The target is a bacterial Mutator family transposase, possibly a single domain of it.

Target sequence: MAGSMNSFEDTKDFQKQLMQSFIDTALEAEMEDHLGYPKHEKADKPNKRSGHTKKTVRSDTGDIEISTPRDRDSSFEPVLVSKH

Starting minibinder: SNMYRAMMELTVEFLERNFGNDPEAREIIARAKRALREKRYEESFDEILRRLERLARRLGSLAATIFINMLREMRKRGFSPRAFKKGYYPVFN

Predicted structure:
Amino acid sequence: MAGSMNSFEDTKDFQKQLMQSFIDTALEAEMEDHLGYPKHEKADKPNKRSGHTKKTVRSDTGDIEISTPRDRDSSFEPVLVSKH
Amino acid sequence: SNMYRAMMELTVEFLERNFGNDPEAREIIARAKRALREKRYEESFDEILRRLERLARRLGSLAATIFINMLREMRKRGFSPRAFKKGYYPVFN
């Protein structure tokens, strides 16, 4: 193809979007397990969600930007994505 | 468990967005939503995957095929930092 439009680029973007969505969803589930209560629940617990940090992970279709949740105690260590 | 929960949630979202009017897709959505309500993610996954494969073949859908391949790779790799730290996370083909 002469490079004006090609389904391979659309396929790569789609794969990255799927992986990003999967990682973000799985990280939220890990945080829920870490805290012991679901998102948006009023809990009488000292540790709480404290925003997100953007992180880039590599894939065979390019770099993927993910949203890693943080907690107030800074004690969350996600299994899915290593800090180092 | 969190991996299977995420895969079920993504399956519902994918099908609703892309094939929401297809009767077979709606059946898969209903099964996935039941699995989420009953927290039987892993037990239901093989049946969900088989139904997705049948749907993708019937529709000739590249998007569904790519989605199914992602699910297979996530299941194979599991929750492993090495699966996501290597430069080729995850393989969709």
């Amino acid at each position: 193809m002469a490079g004006s439009m090609n389904s391979f680029e659309d396929t790569k973007d789609f794969q990255k979007q799927l992986m990003q969505s999967f990682i973000d969803t799985a990280l939220e589930a890990e945080m829920e397990d870490h805290l012991g209560y679901p998102k948006h629940e009023k809990a009488d617990k000292p540790n709480k969600r404290s925003g997100h940090t953007k992180k880039t992970v590599r894939s065979d279709t390019g770099d993927i930007e993910i949203s890693t949740p943080r907690d107030r105690d800074s004690s969350f260590e996600p299994v899915l994505v290593s800090k180092h | 468990s969190n991996m299977y929960r995420a895969m079920m949630e993504l399956t519902v979202e994918f099908l609703e967005r892309n094939f929401g009017n297809d009767p077979e897709a709606r059946e898969i959505i209903a099964r996935a939503k039941r699995a989420l309500r009953e927290k039987r993610y892993e037990e239901s996954f093989d049946e969900i995957l088989r139904r997705l494969e049948r749907l993708a073949r019937r529709l000739g859908s590249l998007a569904a095929t790519i989605f199914i391949n992602m699910l297979r790779e996530m299941r194979k790799r599991g929750f492993s930092p090495r699966a996501f730290k290597k430069g080729y996370y995850p393989v969709f083909n």

All structures here were computed, as was every verdict on whether a change strengthened, weakened or maintained binding; nothing was measured.

The first design, L10F+A63M+F84N, had weaker predicted binding than the starting sequence. Binder Leu10 in helix 1 had rested on target Ser21 and Phe22, Ala63 in helix 4 on target Phe14, and Phe84 in helix 5 on target Leu80. The variant could not be placed reliably. Crowding by the larger side chains or loss of the nonpolar ring at position 84 could be responsible.

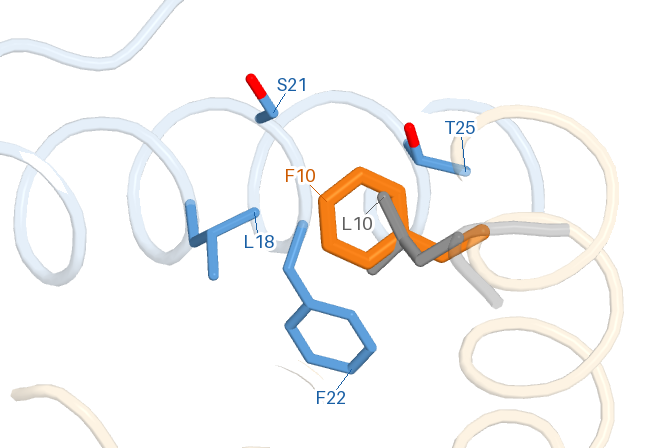
L10F beside target Leu18, Ser21, Phe22 and Thr25, with the old side chain gray, the new one orange and target residues blue. Each close-up shows one of several predicted models, with close polar atoms joined by dashes; only those that persist from model to model count as bonds in the text.

L62K+Y88I was predicted to diminish binding. Binder Leu62 in helix 4 had only grazed target Thr11, while the loop residue Tyr88 lay against target Asp60. One substitution added a charge at the edge of the interface and the other removed an aromatic ring, but with no dependable model of the complex, their effects could not be separated.

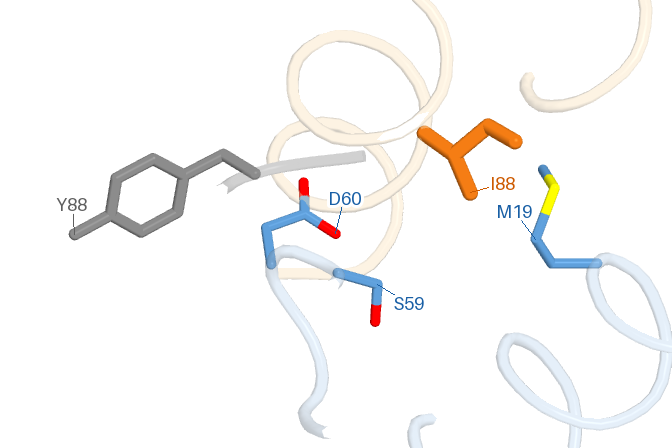
Y88I near target Met19, Ser59 and Asp60, with the variant laid onto the earlier design's pose.

With M70L+Y88L+N93D, the modelled interaction got weaker. Binder Met70 in helix 4 had nestled against target Leu18 and Met19, Tyr88 had met target Asp60, and the terminal Asn93 had brushed target Gln15. The new arrangement was uncertain. Branched leucine may have fitted less well than flexible methionine, though either accompanying substitution could also have mattered.

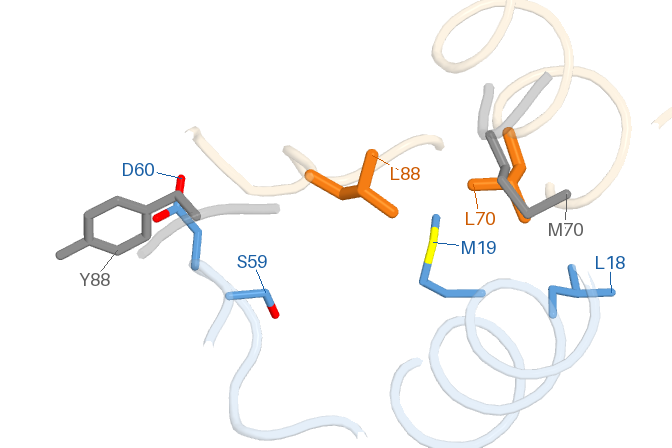
M70L and Y88L with target Leu18, Met19, Ser59 and Asp60.

R5E+A63S+P81G weakened predicted binding. Binder Arg5 in helix 1 had formed a salt bridge with target Glu32, which a glutamate would be expected to repel. The binder's Ala63 and Pro81 (helix 5) had made nonpolar contacts with target Phe14 and Val79, respectively. No trustworthy pose emerged to show which change mattered.

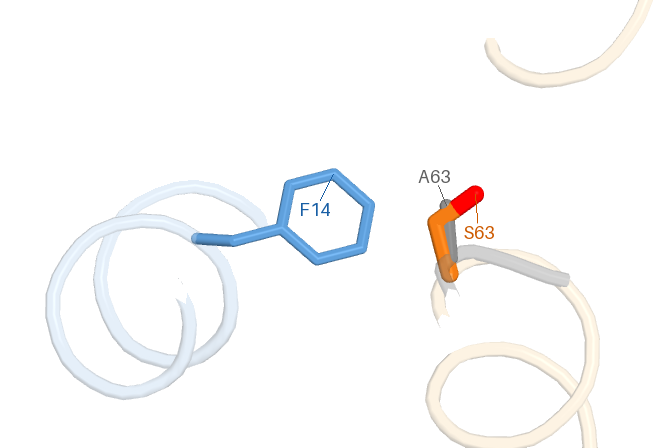
A63S beside target Phe14, with the variant laid onto the earlier design's pose.

Predicted binding was also weaker for R5E+R58E, whose placement was unresolved. Binder Arg58 in helix 3 had no consistent contact with the target, so losing the salt bridge from Arg5 to target Glu32 was the likelier cause. Still, reversing two charges could have affected the binder more broadly.

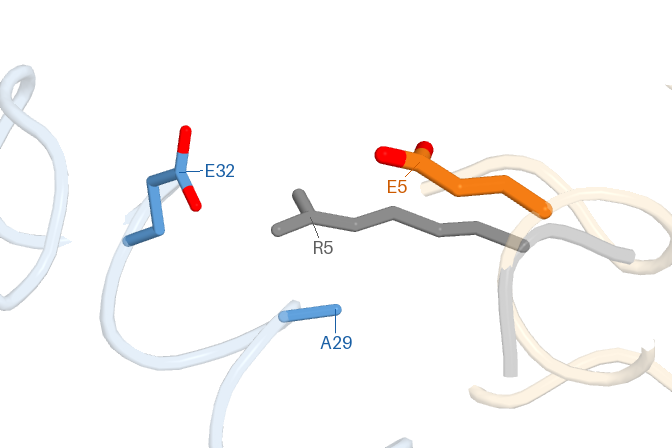
R5E with target Ala29 and Glu32.

N2I+M3Y was predicted to boost binding, and this design became the parent sequence. At the start of helix 1, binder Asn2 had touched target Ala29 and hydrogen-bonded to Asp33. Ile2 gave up that bond and lay against target Ala29 and Glu30. Binder Met3 had contacted target Phe22, whereas Tyr3 reached Ala26, Glu30 and Leu80 and hydrogen-bonded to Glu30. Broader packing plausibly outweighed the lost bond, although neither substitution was tested alone.

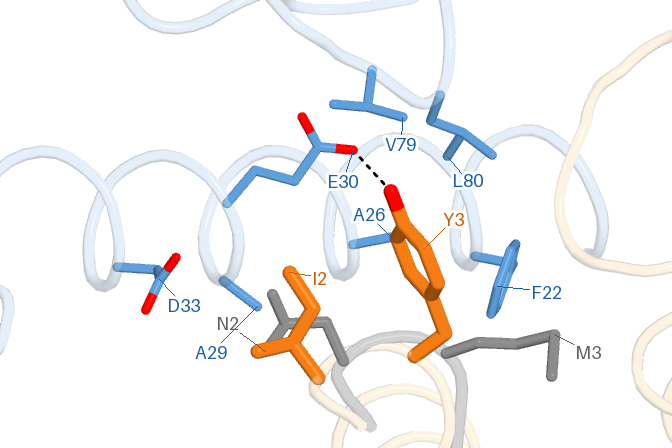
M3Y and N2I among target Phe22, Ala26, Ala29, Glu30, Asp33, Val79 and Leu80.

The modelled interaction got much weaker with A6D+F79Y. Binder Ala6 in helix 1 had fitted against target Phe22, Thr25 and Ala26, and the loop residue Phe79 also leaned on Phe22. The variant had no reliable pose. Burying a charged aspartate in the alanine's place would probably be costly, and the added tyrosine hydroxyl may also have suited this nonpolar patch poorly.

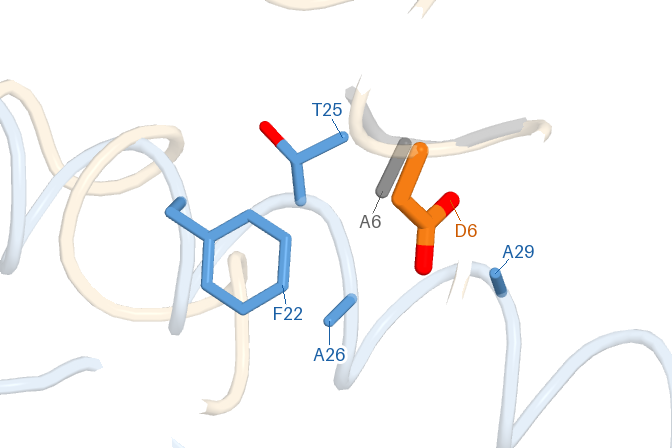
A6D near target Phe22, Thr25, Ala26 and Ala29, with the variant laid onto the earlier design's pose.

R5F+F79V gave weaker predicted binding than the parent sequence. Phenylalanine could not reproduce binder Arg5's salt bridge to target Glu32, and valine offered less surface than binder Phe79 for covering target Phe22. Either loss could explain the result, but the new contacts could not be established.

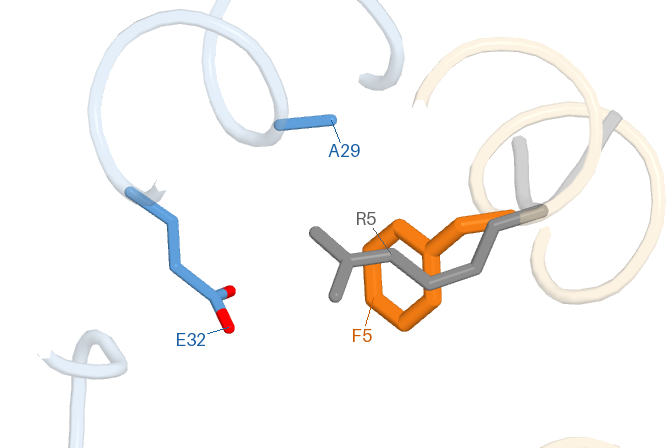
R5F with target Ala29 and Glu32.

For I2Y+R5E, predicted binding was far weaker, and the binder's position was uncertain. A bulky ring replaced binder Ile2, which had lain on target Ala29 and Glu30, while position 5 again lost its pairing with target Glu32. The ring may have fitted poorly, compounding the charge reversal.

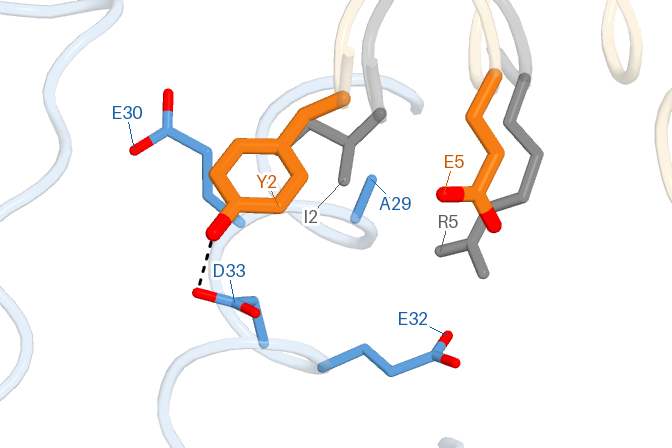
I2Y and R5E with target Ala29, Glu30, Glu32 and Asp33.

Y3M+A63K left predicted binding about the same, and the parent sequence was retained. Binder Met3 kept none of the tyrosine's contacts and made no lasting ones of its own. Binder Ala63 had touched target Ala2 and Phe14; Lys63 touched Met5 and Phe14, presumably through its hydrocarbon stem. Binder Phe92 also gained contact with target Met19. Either gains offset losses, or Tyr3 mattered less than its contacts suggested.

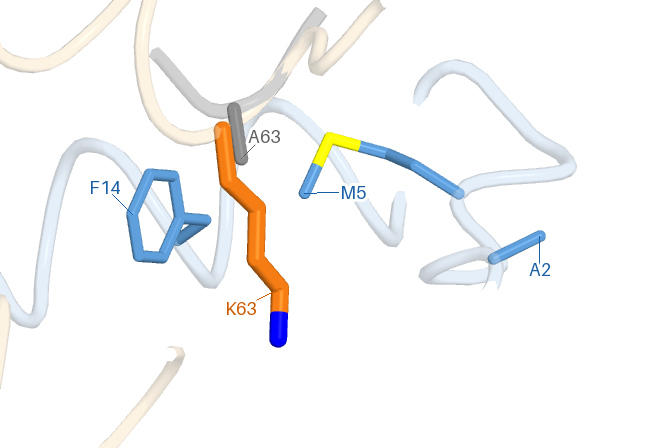
A63K with target Ala2, Met5 and Phe14.

R5E+I66W+Y89F was predicted to diminish binding sharply. Besides reversing the charge facing target Glu32, it enlarged binder Ile66, which had sat in helix 4 against target Phe14 and Gln15. It also removed the hydroxyl of the loop residue Tyr89, which had skimmed target Ser59 and Asp60. Tryptophan may have been too bulky, but no credible pose was available to confirm this.

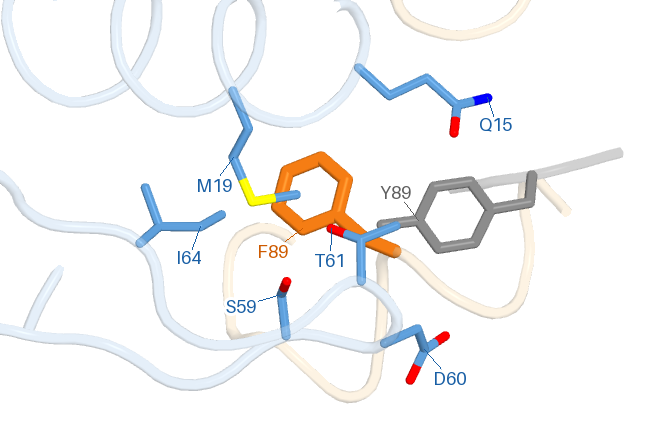
Y89F near target Gln15, Met19, Ser59, Asp60, Thr61 and Ile64, with the variant laid onto the earlier design's pose.

The modelled interaction hardly changed with R17H+M74W+Y88A, which was not carried forward. In helix 4, binder Met74 had contacted target Phe22, and Trp74 extended this to Leu18 and Met19. Meanwhile, binder Tyr88's packing on target Met19 gave way to a faint touch between Ala88 and target Asp60. In helix 1, binder His17 just reached target Met1, where Arg17 had lacked a regular partner. The tryptophan may have compensated for the missing tyrosine.

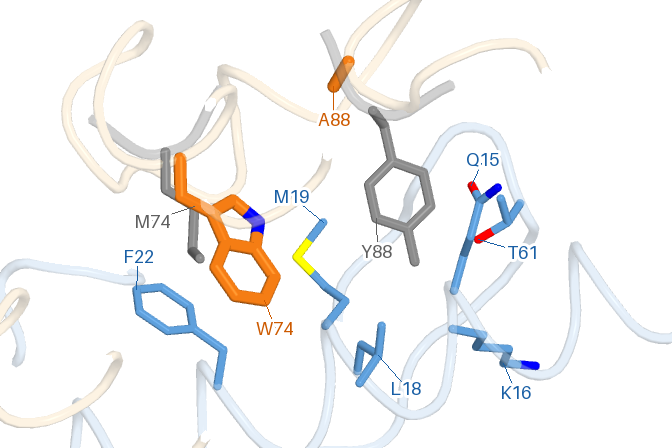
M74W and Y88A with target Gln15, Lys16, Leu18, Met19, Phe22 and Thr61.

Y3M+R17K+A64L roughly preserved predicted binding and was also set aside. The pose shifted, and binder Met3 only brushed target Phe22 in place of the tyrosine's contacts with Ala26, Glu30 and Leu80. Binder positions 17 and 64 had no sustained target contact before or after. This again suggested that Tyr3 was replaceable.

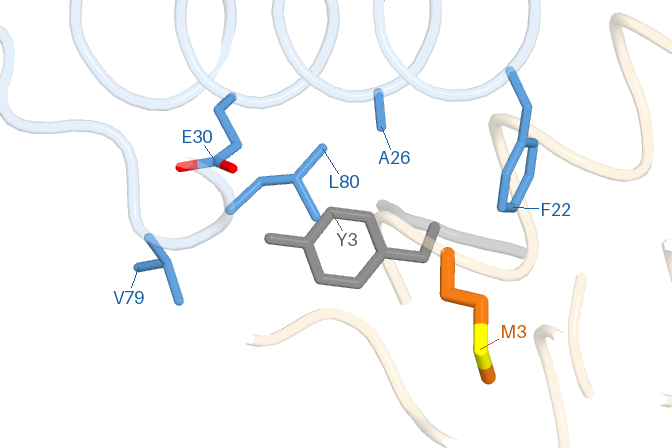
Y3M with target Phe22, Ala26, Glu30, Val79 and Leu80.

L10V+K85R made predicted binding much stronger and became the new parent sequence. Binder Leu10 had touched target Ser21 and Phe22, while the smaller Val10 met Phe22 and Thr25. In helix 5, binder Lys85 had made no stable contact, but Arg85 formed a backbone-to-backbone hydrogen bond with target Asp60. Binder Glu13 gained a hydrogen bond to target Ser21, and binder Phe84 gained packing on target Ile23 and Val57. Because the bond to Asp60 did not use the arginine side chain, the benefit may have come from a better overall fit, with neither substitution's share known.

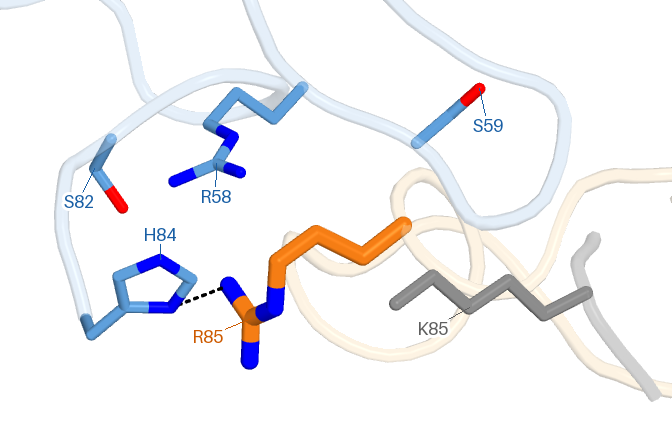
K85R near target Arg58, Ser59, Ser82 and His84, with the old binder laid onto the new pose.

With V10Q+I66F, the modelled interaction got weaker. Binder Gln10 kept the valine's contacts, added target Ser21, and hydrogen-bonded to Ser21 and Thr25. Binder Phe66 added target Thr11 to the isoleucine's Met5 and Phe14. Elsewhere, binder Met70, Pro81 and Phe84 picked up target Phe22, Val79 and Leu80, respectively. However, binder Glu13 lost its bond to target Ser21, and Phe84 left target Met19 and Val57. The larger side chains may have gained local contacts at the expense of the wider fit.

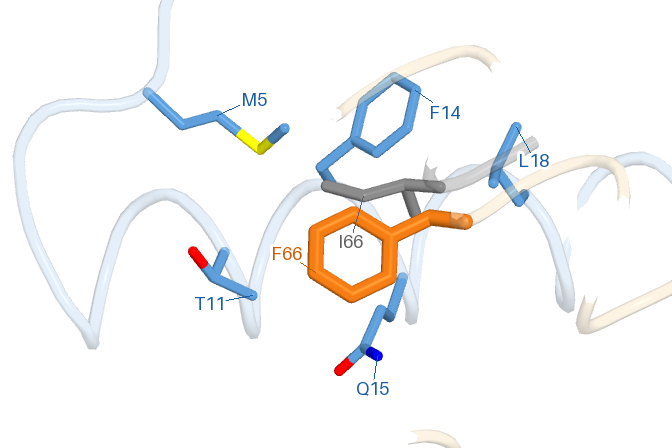
I66F with target Met5, Thr11, Phe14, Gln15 and Leu18.

K39R+A63P made little difference to predicted binding, so the parent sequence stood. Binder loop position 39 had no persistent target contact with either residue. Binder Pro63 kept the alanine's contact with target Phe14 but lost Ala2, and binder Arg85 gained a hydrogen bond to the backbone of target Ser82. Proline often disrupts helices, yet appeared to be tolerated here.

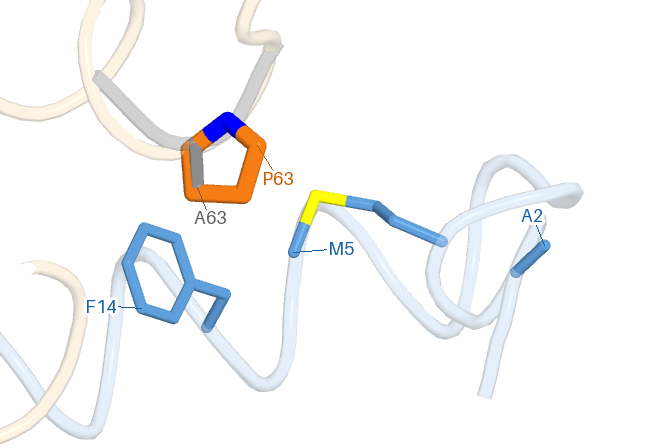
A63P with target Ala2, Met5 and Phe14.

Predicted binding was stronger with F67M+L71M+G87Y, and these substitutions were kept. In helix 4, binder Met67 lay on target Leu18 as Phe67 had, and position 71 remained without a settled target contact. In helix 5, binder Tyr87 lightly touched target Arg58, Ser59 and Asp60, where glycine had made no lasting contact. Binder Val10, Ile66 and Pro81 gained target Ser21, Thr11 and Val79, respectively, while Glu13 lost its bond to target Ser21 and Phe84 lost target Val57 and Ile64. These mixed changes did not clearly explain the improvement.

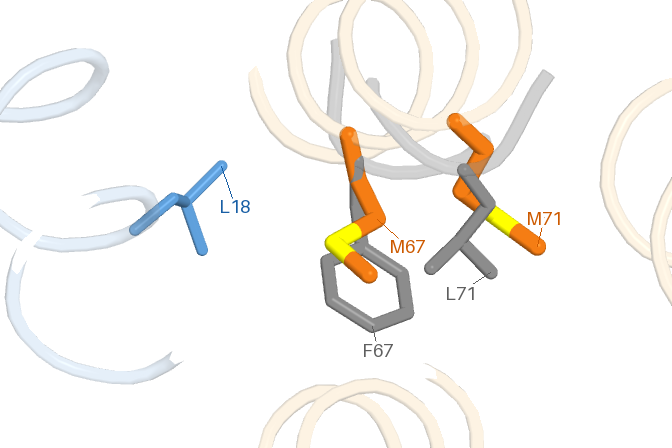
F67M and L71M with target Leu18.

That design was the best overall, carrying N2I+M3Y+L10V+F67M+L71M+K85R+G87Y. Its interface was modelled with confidence, and its predicted binding was far stronger than the starting design's.

Final sequence: SIYYRAMMEVTVEFLERNFGNDPEAREIIARAKRALREKRYEESFDEILRRLERLARRLGSLAATIMINMMREMRKRGFSPRAFRKYYYPVFN

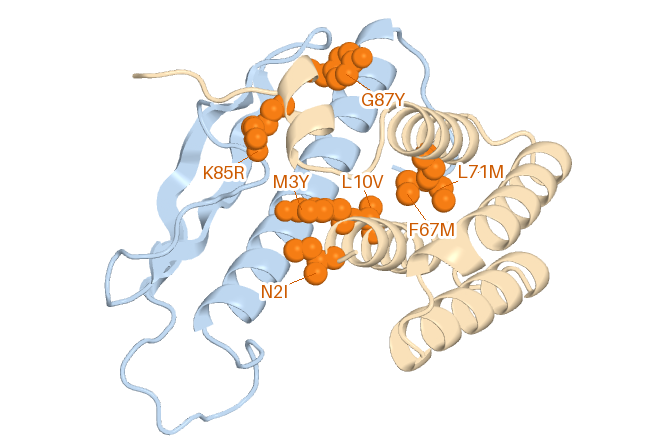
The final complex, with the target pale blue, the binder pale orange and side chains that differ from the start as orange spheres.

The predictions favor a binder that covers the target's nonpolar helical face, especially Phe14, Leu18, Met19 and Phe22. Binder helix 1 did this with small Ala6, compact Val10 and hydrophobic Met7 and Phe14, while Ile2 and Tyr3 extended the contact to target Glu30. Helix 4 supplied hydrophobic Ile66, Met67, Met70 and Met74, and the following loop added Phe79. At the edge, the predictions favor a positive residue at binder position 5, opposite target Glu32: every design that replaced this arginine fared worse, though always alongside other substitutions.

The binder's C-terminal region completed the modelled interface. Aromatic Phe84 covered target Met19, Phe22, Ile23 and Leu80, and Tyr88 met target Met19, Val57, Ser59 and Ile64. Binder Arg85 now hydrogen-bonded to the backbone of target Val79, while binder Tyr89 and Val91 formed backbone hydrogen bonds with the target strand at Arg58 and Thr56.

Binder positions 3 and 63 appeared to accept some variety. With the caveat that substitutions came in groups, the predictions argue against an acidic residue at binder position 5 or 6, phenylalanine or glutamine at 10, an aromatic ring at 2 or 66, and replacing Phe79 or Phe84.